The target is a single-stranded DNA-binding protein from Pterygota, or possibly one domain of it: MFIFIAVNSVTLLGRVGADPQRRGNDDHPVVMFSLATHSNYKYDSGDWMQKTDWHRVVVFKPGLRDSVMSYLKKGQRTMVTGKITYGEITDQEGKQRGTTSIIADDVIFLQNQ

The starting design is a 63-residue minibinder: DPMKLTPQEMQNLVNHFRGMVRDMRANDPGVTEADVQAKMDDMVRKVRQVFGGEAEKFKAQFQ

A model of the two together, with the target as the first chain:
Amino acid sequence: MFIFIAVNSVTLLGRVGADPQRRGNDDHPVVMFSLATHSNYKYDSGDWMQKTDWHRVVVFKPGLRDSVMSYLKKGQRTMVTGKITYGEITDQEGKQRGTTSIIADDVIFLQNQ
Amino acid sequence: DPMKLTPQEMQNLVNHFRGMVRDMRANDPGVTEADVQAKMDDMVRKVRQVFGGEAEKFKAQFQ
Repeated sequence: MFIFIAVNSVTLLGRVGADPQRRGNDDHPVVMFSLATHSNYKYDSGDWMQKTDWHRVVVFKPGLRDSVMSYLKKGQRTMVTGKITYGEITDQEGKQRGTTSIIADDVIFLQNQ
Repeated sequence: DPMKLTPQEMQNLVNHFRGMVRDMRANDPGVTEADVQAKMDDMVRKVRQVFGGEAEKFKAQFQ
């Protein structure tokens, strides 16, 4: 029997964009925050550009949710490990809009408690 | 420099990993020493991917 092997592994180091927020409900709680990463980008012309990417981080693990809510603040240097996932949301006009999220396996607070 | 850890940041990273291993052992009685070692190796690899040679300092502190 042939089995497909897949890897979905993301490691991010960046800074938190805003204080994390609880979402969902009592039966399906989740914590979310944004993480900013910066990179330098070289065009084929030879020009350099700085780019900031904003990553939506989603935390399902119960203990990790509580830790993030207790300790994570806007601006903190943070390492996130997890996987990338894609979904859809319905916008205010009723249309489906694609989303990209990082499902956190771990969130490491490198600065200040 | 985002590729360098301050002493406090290193300590926070080490403490986080030690806590993670402790919780892994406490929450899953089926965890083997090989499972713990695999988790350690995986974390060292991720630290090296982000922080380069700082990973050797990290590795030395949690062993």

Every structure here is computed, and every verdict on binding is a prediction from a modelled interface rather than a measurement.

The first variant is E9N + K46L + F51Q. In the binder's first helix, E9 forms a salt bridge with target R77, hydrogen-bonds to Q111 and lies against L110. In its second helix, K46 rests on target T81 and F51 on target L13. With these mutations, the binder is predicted to end up binding far worse. The model cannot place it reliably, perhaps because it loses a charge pair and an aromatic contact at once.

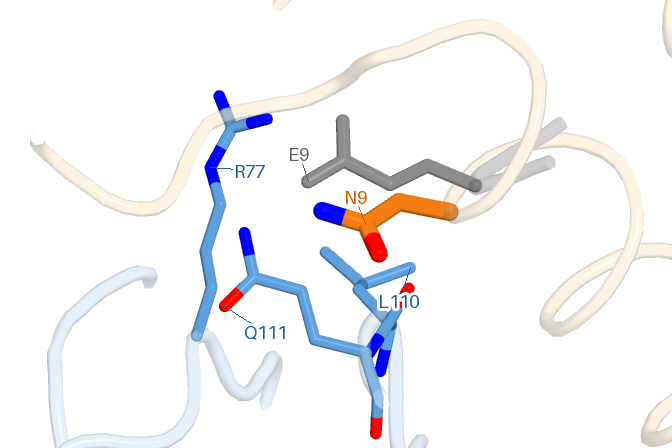
E9N near target R77, L110 and Q111, laid onto the earlier design's pose, with the old side chain gray, the new one orange and target residues blue. Here and below, any dashes link polar atoms that lie close in one sampled model; the description keeps to bonds found in a majority of the models.

P2Q + L13M + H16F changes a loop proline whose backbone hydrogen-bonds to target R77, a leucine touching target I108 and L110, and a histidine that hydrogen-bonds to target D106 and leans on I108. In the prediction, this seems to hurt binding badly. No dependable pose emerges. Phenylalanine cannot hydrogen-bond to aspartate as histidine does, though any of the three mutations could be responsible.

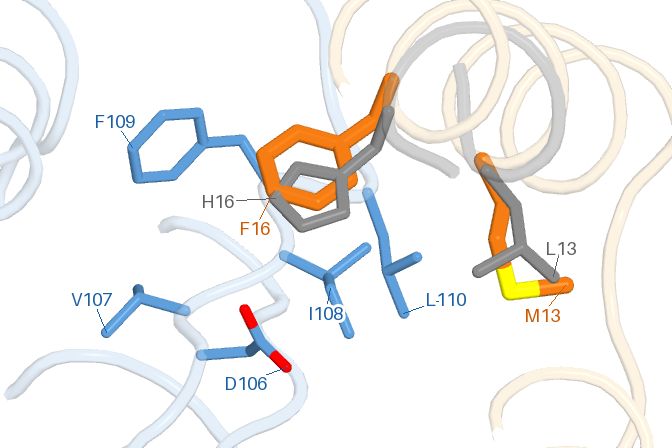
H16F and L13M with target D106 through L110.

L13E + M20Y + V50W again replaces binder L13, along with M20, which grazes target D106, and V50, which contacts target L13. Under these mutations, the interface is expected to become much weaker. The binder's position is uncertain. A carboxylate is plausibly unwelcome beside nonpolar target I108 and L110, and the two large rings may not fit.

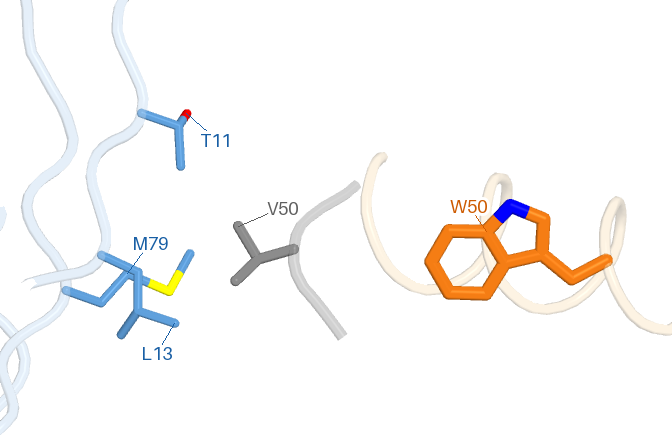
V50W near target T11, L13 and M79, laid onto the earlier design's pose.

D1N + M43F alters the N-terminal residue, which brushes target R77, and a second-helix methionine resting on target I108. It yields a binder predicted to grip the target more firmly than the starting design does, and it becomes the current lead. N1 makes no lasting contact, while F43 stays on I108. Binder V50 now reaches target M79, and binder L13 leaves I108. A rigid ring may cover that strand isoleucine better than a flexible methionine, although its effect is not isolated.

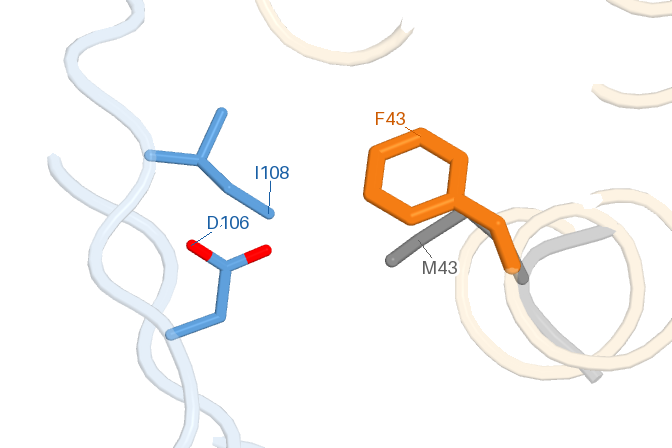
M43F with target D106 and I108.

L13N + K46T + F51V replaces the binder side chains lying against target L110, T81 and L13, respectively. Modelling suggests much poorer binding than for the current lead. The variant finds no reliable placement. One nonpolar contact turns polar and the other two side chains shorten, which probably leaves too little surface to hold the helices against the target.

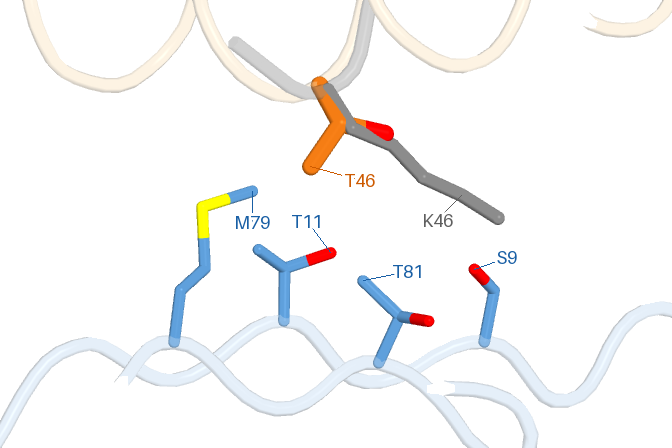
K46T near target S9, T11, M79 and T81, laid onto the earlier design's pose.

H16Y + K46S + F51I changes the histidine at target D106 and I108, together with the residues on target T81 and L13. By prediction, it probably impairs binding severely. Y16 preserves the histidine's contacts, but S46 touches target T11 instead of T81, and I51 only skims target L13. Binder L13 gains target M79 and I108, and V50 gains T11. These additions apparently cannot offset the cost, which may come from the shorter reach at 46 and 51.

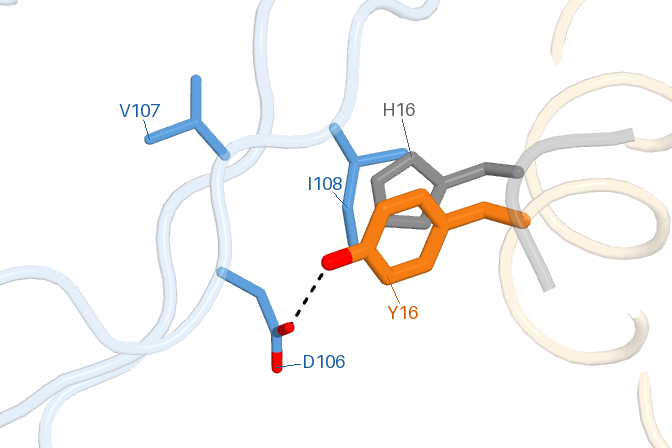
H16Y with target D106, V107 and I108.

M3E + E9A + L13I involves a loop methionine at the fringe of target R77, the glutamate paired with R77, and the leucine on target L110. Here the binder is predicted to end up binding far worse. A9 and I13 both touch L110, while E3 takes over the salt bridge and meets target L13. Binder N12 moves its hydrogen bond from the backbone of target L110 to that of F109, M20 settles against target D106, and F51 loses target L13. A salt bridge from the loop may be a poor substitute for one from the helix.

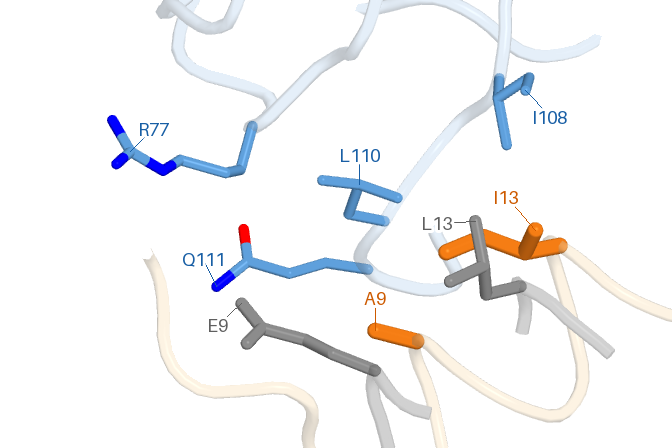
E9A and L13I with target R77, I108, L110 and Q111.

M3L + E9R + Q49R mutates the same methionine and glutamate beside target R77, plus a second-helix glutamine that lightly touches target T11. The combination seems to hurt predicted binding greatly. No trustworthy pose is found. Arginine at 9 would face the target's own arginine, so repulsion is a likely contributor.

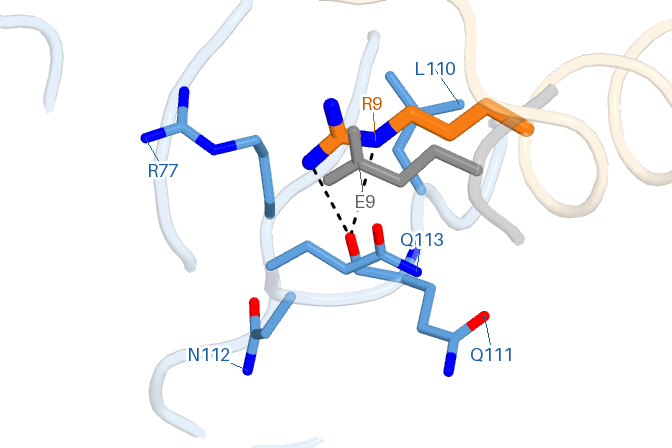
E9R with target R77 and L110 through Q113.

In K4R + N12Y + Q49M, binder K4 and Q49 start with only marginal contacts, to target R77 and T11. N12 is more engaged, lying against target L110 and hydrogen-bonding to its backbone and to N112. Under these mutations, the modelled interface becomes weaker. R4 has no persistent partner and M49 remains marginal. Y12 lies against target L110 and Q111 but makes neither hydrogen bond, suggesting that a small amide suits this loop better than a large ring.

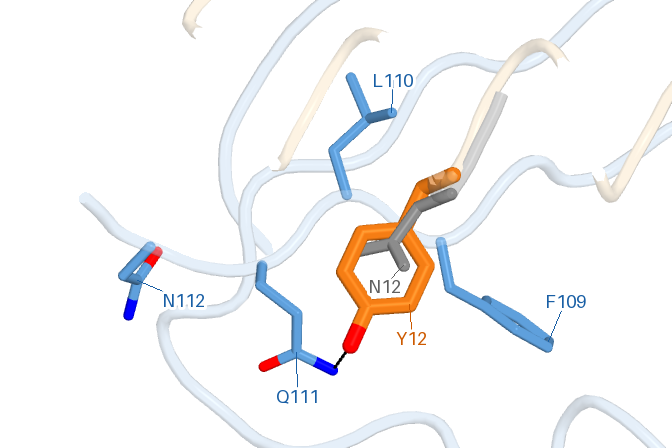
N12Y with target F109 through N112.

M3R + E9K replaces the methionine that brushes target R77 and the glutamate that pairs with it. It yields a binder expected to grip much less firmly than the current lead. The model cannot settle on a pose, consistent with two new positive charges being repelled by R77.

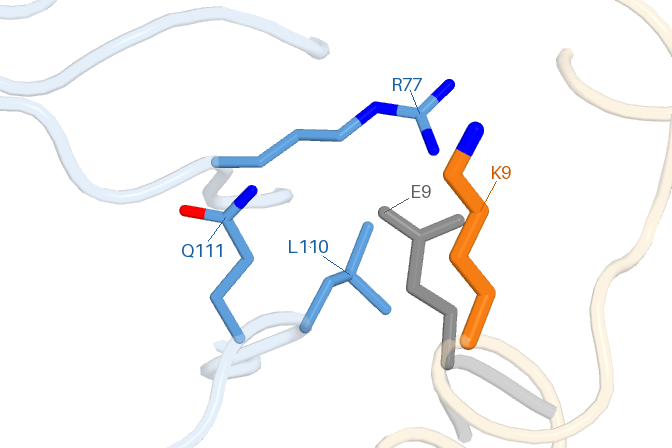
E9K near target R77, L110 and Q111, laid onto the earlier design's pose.

M3D + M40F + V47I changes peripheral residues: M3 grazes target R77, V47 grazes target M79, and M40 in the second helix has no regular contact. Modelling suggests essentially unchanged binding, and the current lead is kept. D3 stays at the fringe of R77 without forming a salt bridge, and neither F40 nor I47 engages the target consistently. These side chains probably sit too far out to matter much.

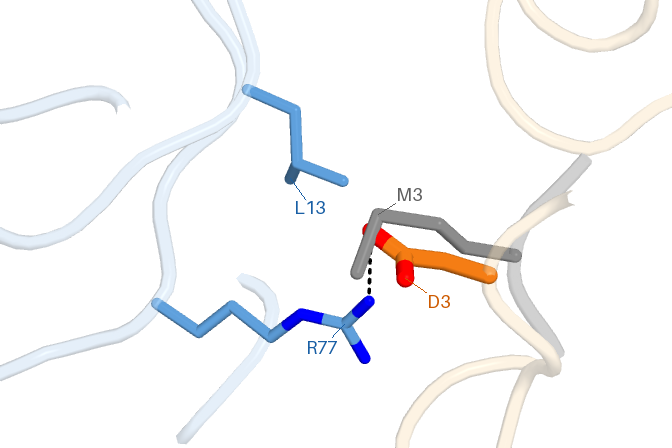
M3D with target L13 and R77.

E9L + M20V replaces the glutamate at target R77 and L110, and the methionine just within reach of target D106. According to the model, it probably impairs binding severely. L9 keeps only L110, V20 remains marginal, and binder M3 moves against target R77 and L110. Binder N12 loses both hydrogen bonds, and F51 loses target L13. With so little changing at 20, the missing salt bridge is the likelier cause, and it may help position the rest of the interface.

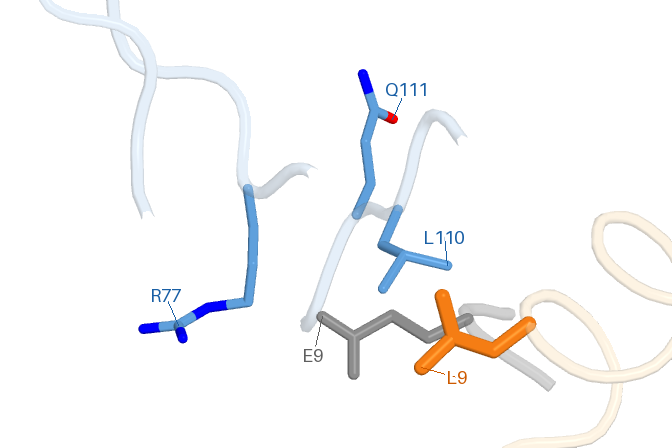
E9L with target R77, L110 and Q111.

K4Y + K46R + R48E changes the loop lysine that skims target R77, the lysine on target T81, and a second-helix arginine with no consistent contact. This time the binder is predicted to end up binding better, and the variant becomes the current lead. Y4 hydrogen-bonds to R77 through its backbone. R46 keeps T81 and adds hydrogen bonds to target S9, T11 and the backbone of V10, while E48 stays out of contact. Binder E9 also recovers its hydrogen bond to target Q111. The added polar contacts may explain the gain, as may removing a positive charge near R77.

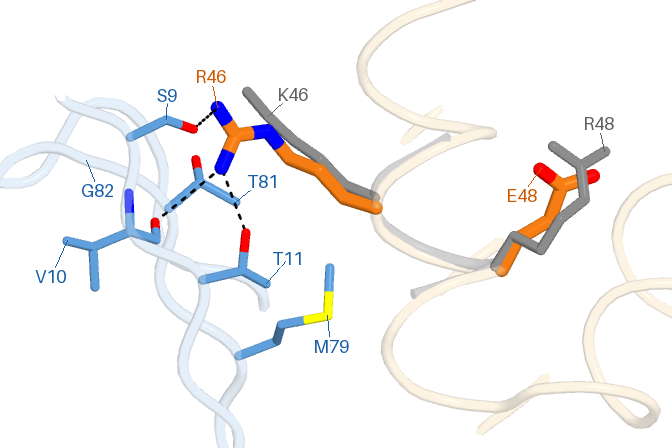
K46R and R48E with target S9, V10, T11, M79, T81 and G82.

E9Q + R46E mutates the glutamate engaging target R77, L110 and Q111, and the arginine spanning target S9, V10, T11 and T81. The pair seems to hurt predicted binding badly. The binder no longer docks in a dependable way. Glutamine has nearly the shape of glutamate but lacks its charge, and glutamate at 46 cannot donate arginine's hydrogen bonds, so either loss could be decisive.

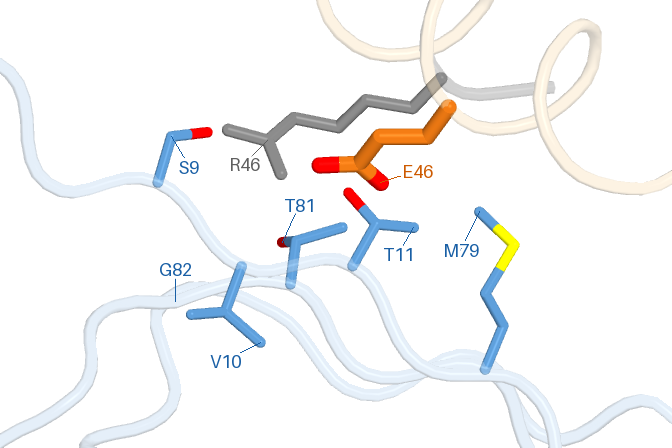
R46E near target S9, V10, T11, M79, T81 and G82, laid onto the earlier design's pose.

R46K + V47I + F51L changes that same arginine, the valine at the edge of target M79, and the phenylalanine on target L13. Under these mutations, the interface is predicted to become stronger, making this variant the current lead. K46 retains only T81, I47 remains marginal, and L51 keeps target L13. Binder Q49 now hydrogen-bonds to target T11 and V50 rests against it, while E9 lies less closely against target R77. The arginine's hydrogen bonds thus appear dispensable. Leucine may let the helix seat better, offering nonpolar reach that valine and isoleucine lack at 51.

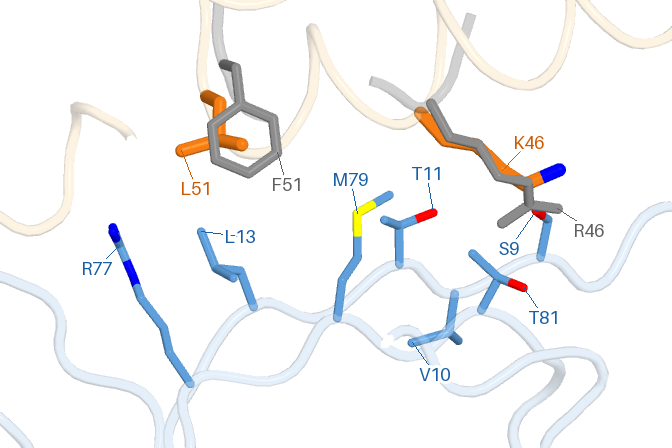
R46K and F51L with target S9, V10, T11, L13, R77, M79 and T81.

P2R + Y4F + H16Y replaces both loop residues whose backbones hydrogen-bond to target R77, and the histidine at target D106 and I108. It yields a binder predicted to grip less firmly than the current lead, which is retained. F4 and Y16 preserve their predecessors' contacts, but R2 loses touch with the target. Proline's rigidity may hold the loop in place, whereas arginine adds flexibility and a positive charge near R77. A cost from either aromatic swap cannot be excluded.

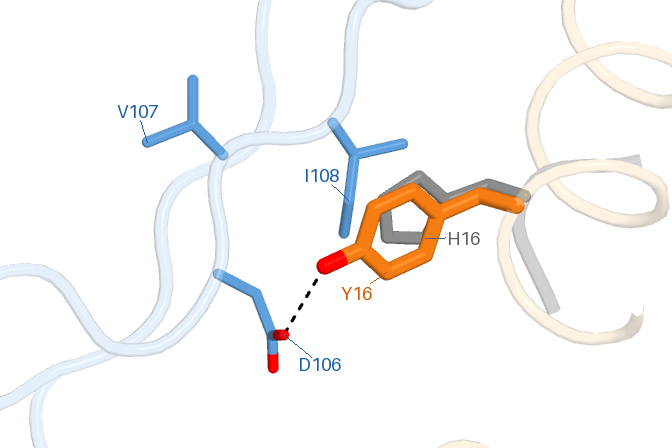
H16Y with target D106, V107 and I108.

N1I + N12I + F43V changes the terminal residue that brushes target R77, the asparagine bonded to the backbone of target L110, and the ring on target I108. Modelling suggests much poorer binding. The pose shifts: I1 and V43 make no stable contact, and I12 touches L110 without a hydrogen bond. Binder P2 loses its bond to target R77, and E9 loses target Q111. Valine is probably too short to reach I108, and isoleucine has no polar group to offer the target's backbone.

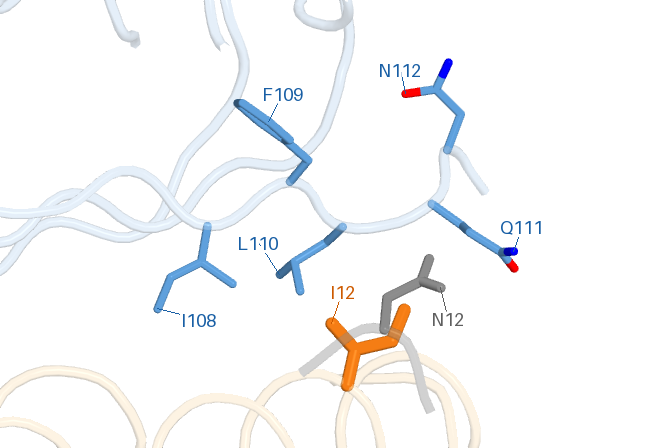
N12I with target I108 through N112.

The best design overall is the one reached with R46K + V47I + F51L. It differs from the start by D1N + K4Y + M43F + V47I + R48E + F51L, has a confidently modelled interface, and is predicted to bind far better.

Its sequence is: NPMYLTPQEMQNLVNHFRGMVRDMRANDPGVTEADVQAKMDDFVRKIEQVLGGEAEKFKAQFQ

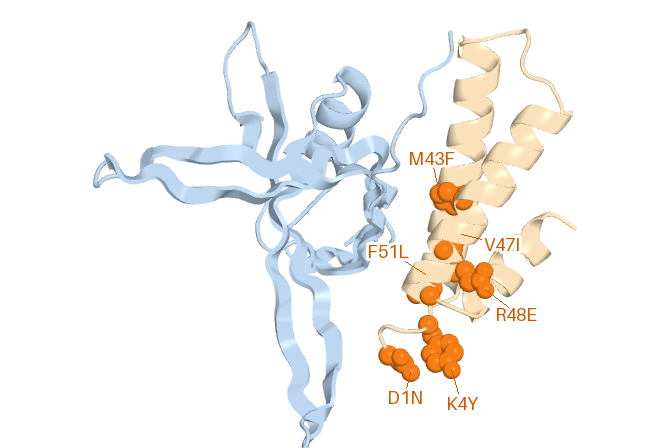
The whole final complex, with the target pale blue, the binder pale orange and the side chains that differ from the start as orange spheres.

The predictions favor a binder that covers the nonpolar side chains of the target's strands and secures the surrounding polar groups. Because the mutations come in combinations, each preference is an inference. The clearest is for glutamate at binder position 9, paired with target R77: every variant replacing it, whether with a neutral or a positive residue, fares far worse. Binder P2 and Y4 add backbone hydrogen bonds to the same arginine. Along the first helix, the models favor asparagine at 12 for the backbone of target L110, leucine at 13 against its side chain, and histidine at 16 for target D106 and I108.

On the second helix, they favor a large nonpolar residue such as phenylalanine at 43 over target I108, and a long lysine or arginine at 46 over target T81. Binder Q49 hydrogen-bonds to target T11, V50 covers target T11, L13 and M79, and leucine at 51 meets target L13. The changes to avoid are added positive charge near target R77, loss of the amide at 12, polar residues at binder 13 or 51, and short side chains at 43, 46 or 51.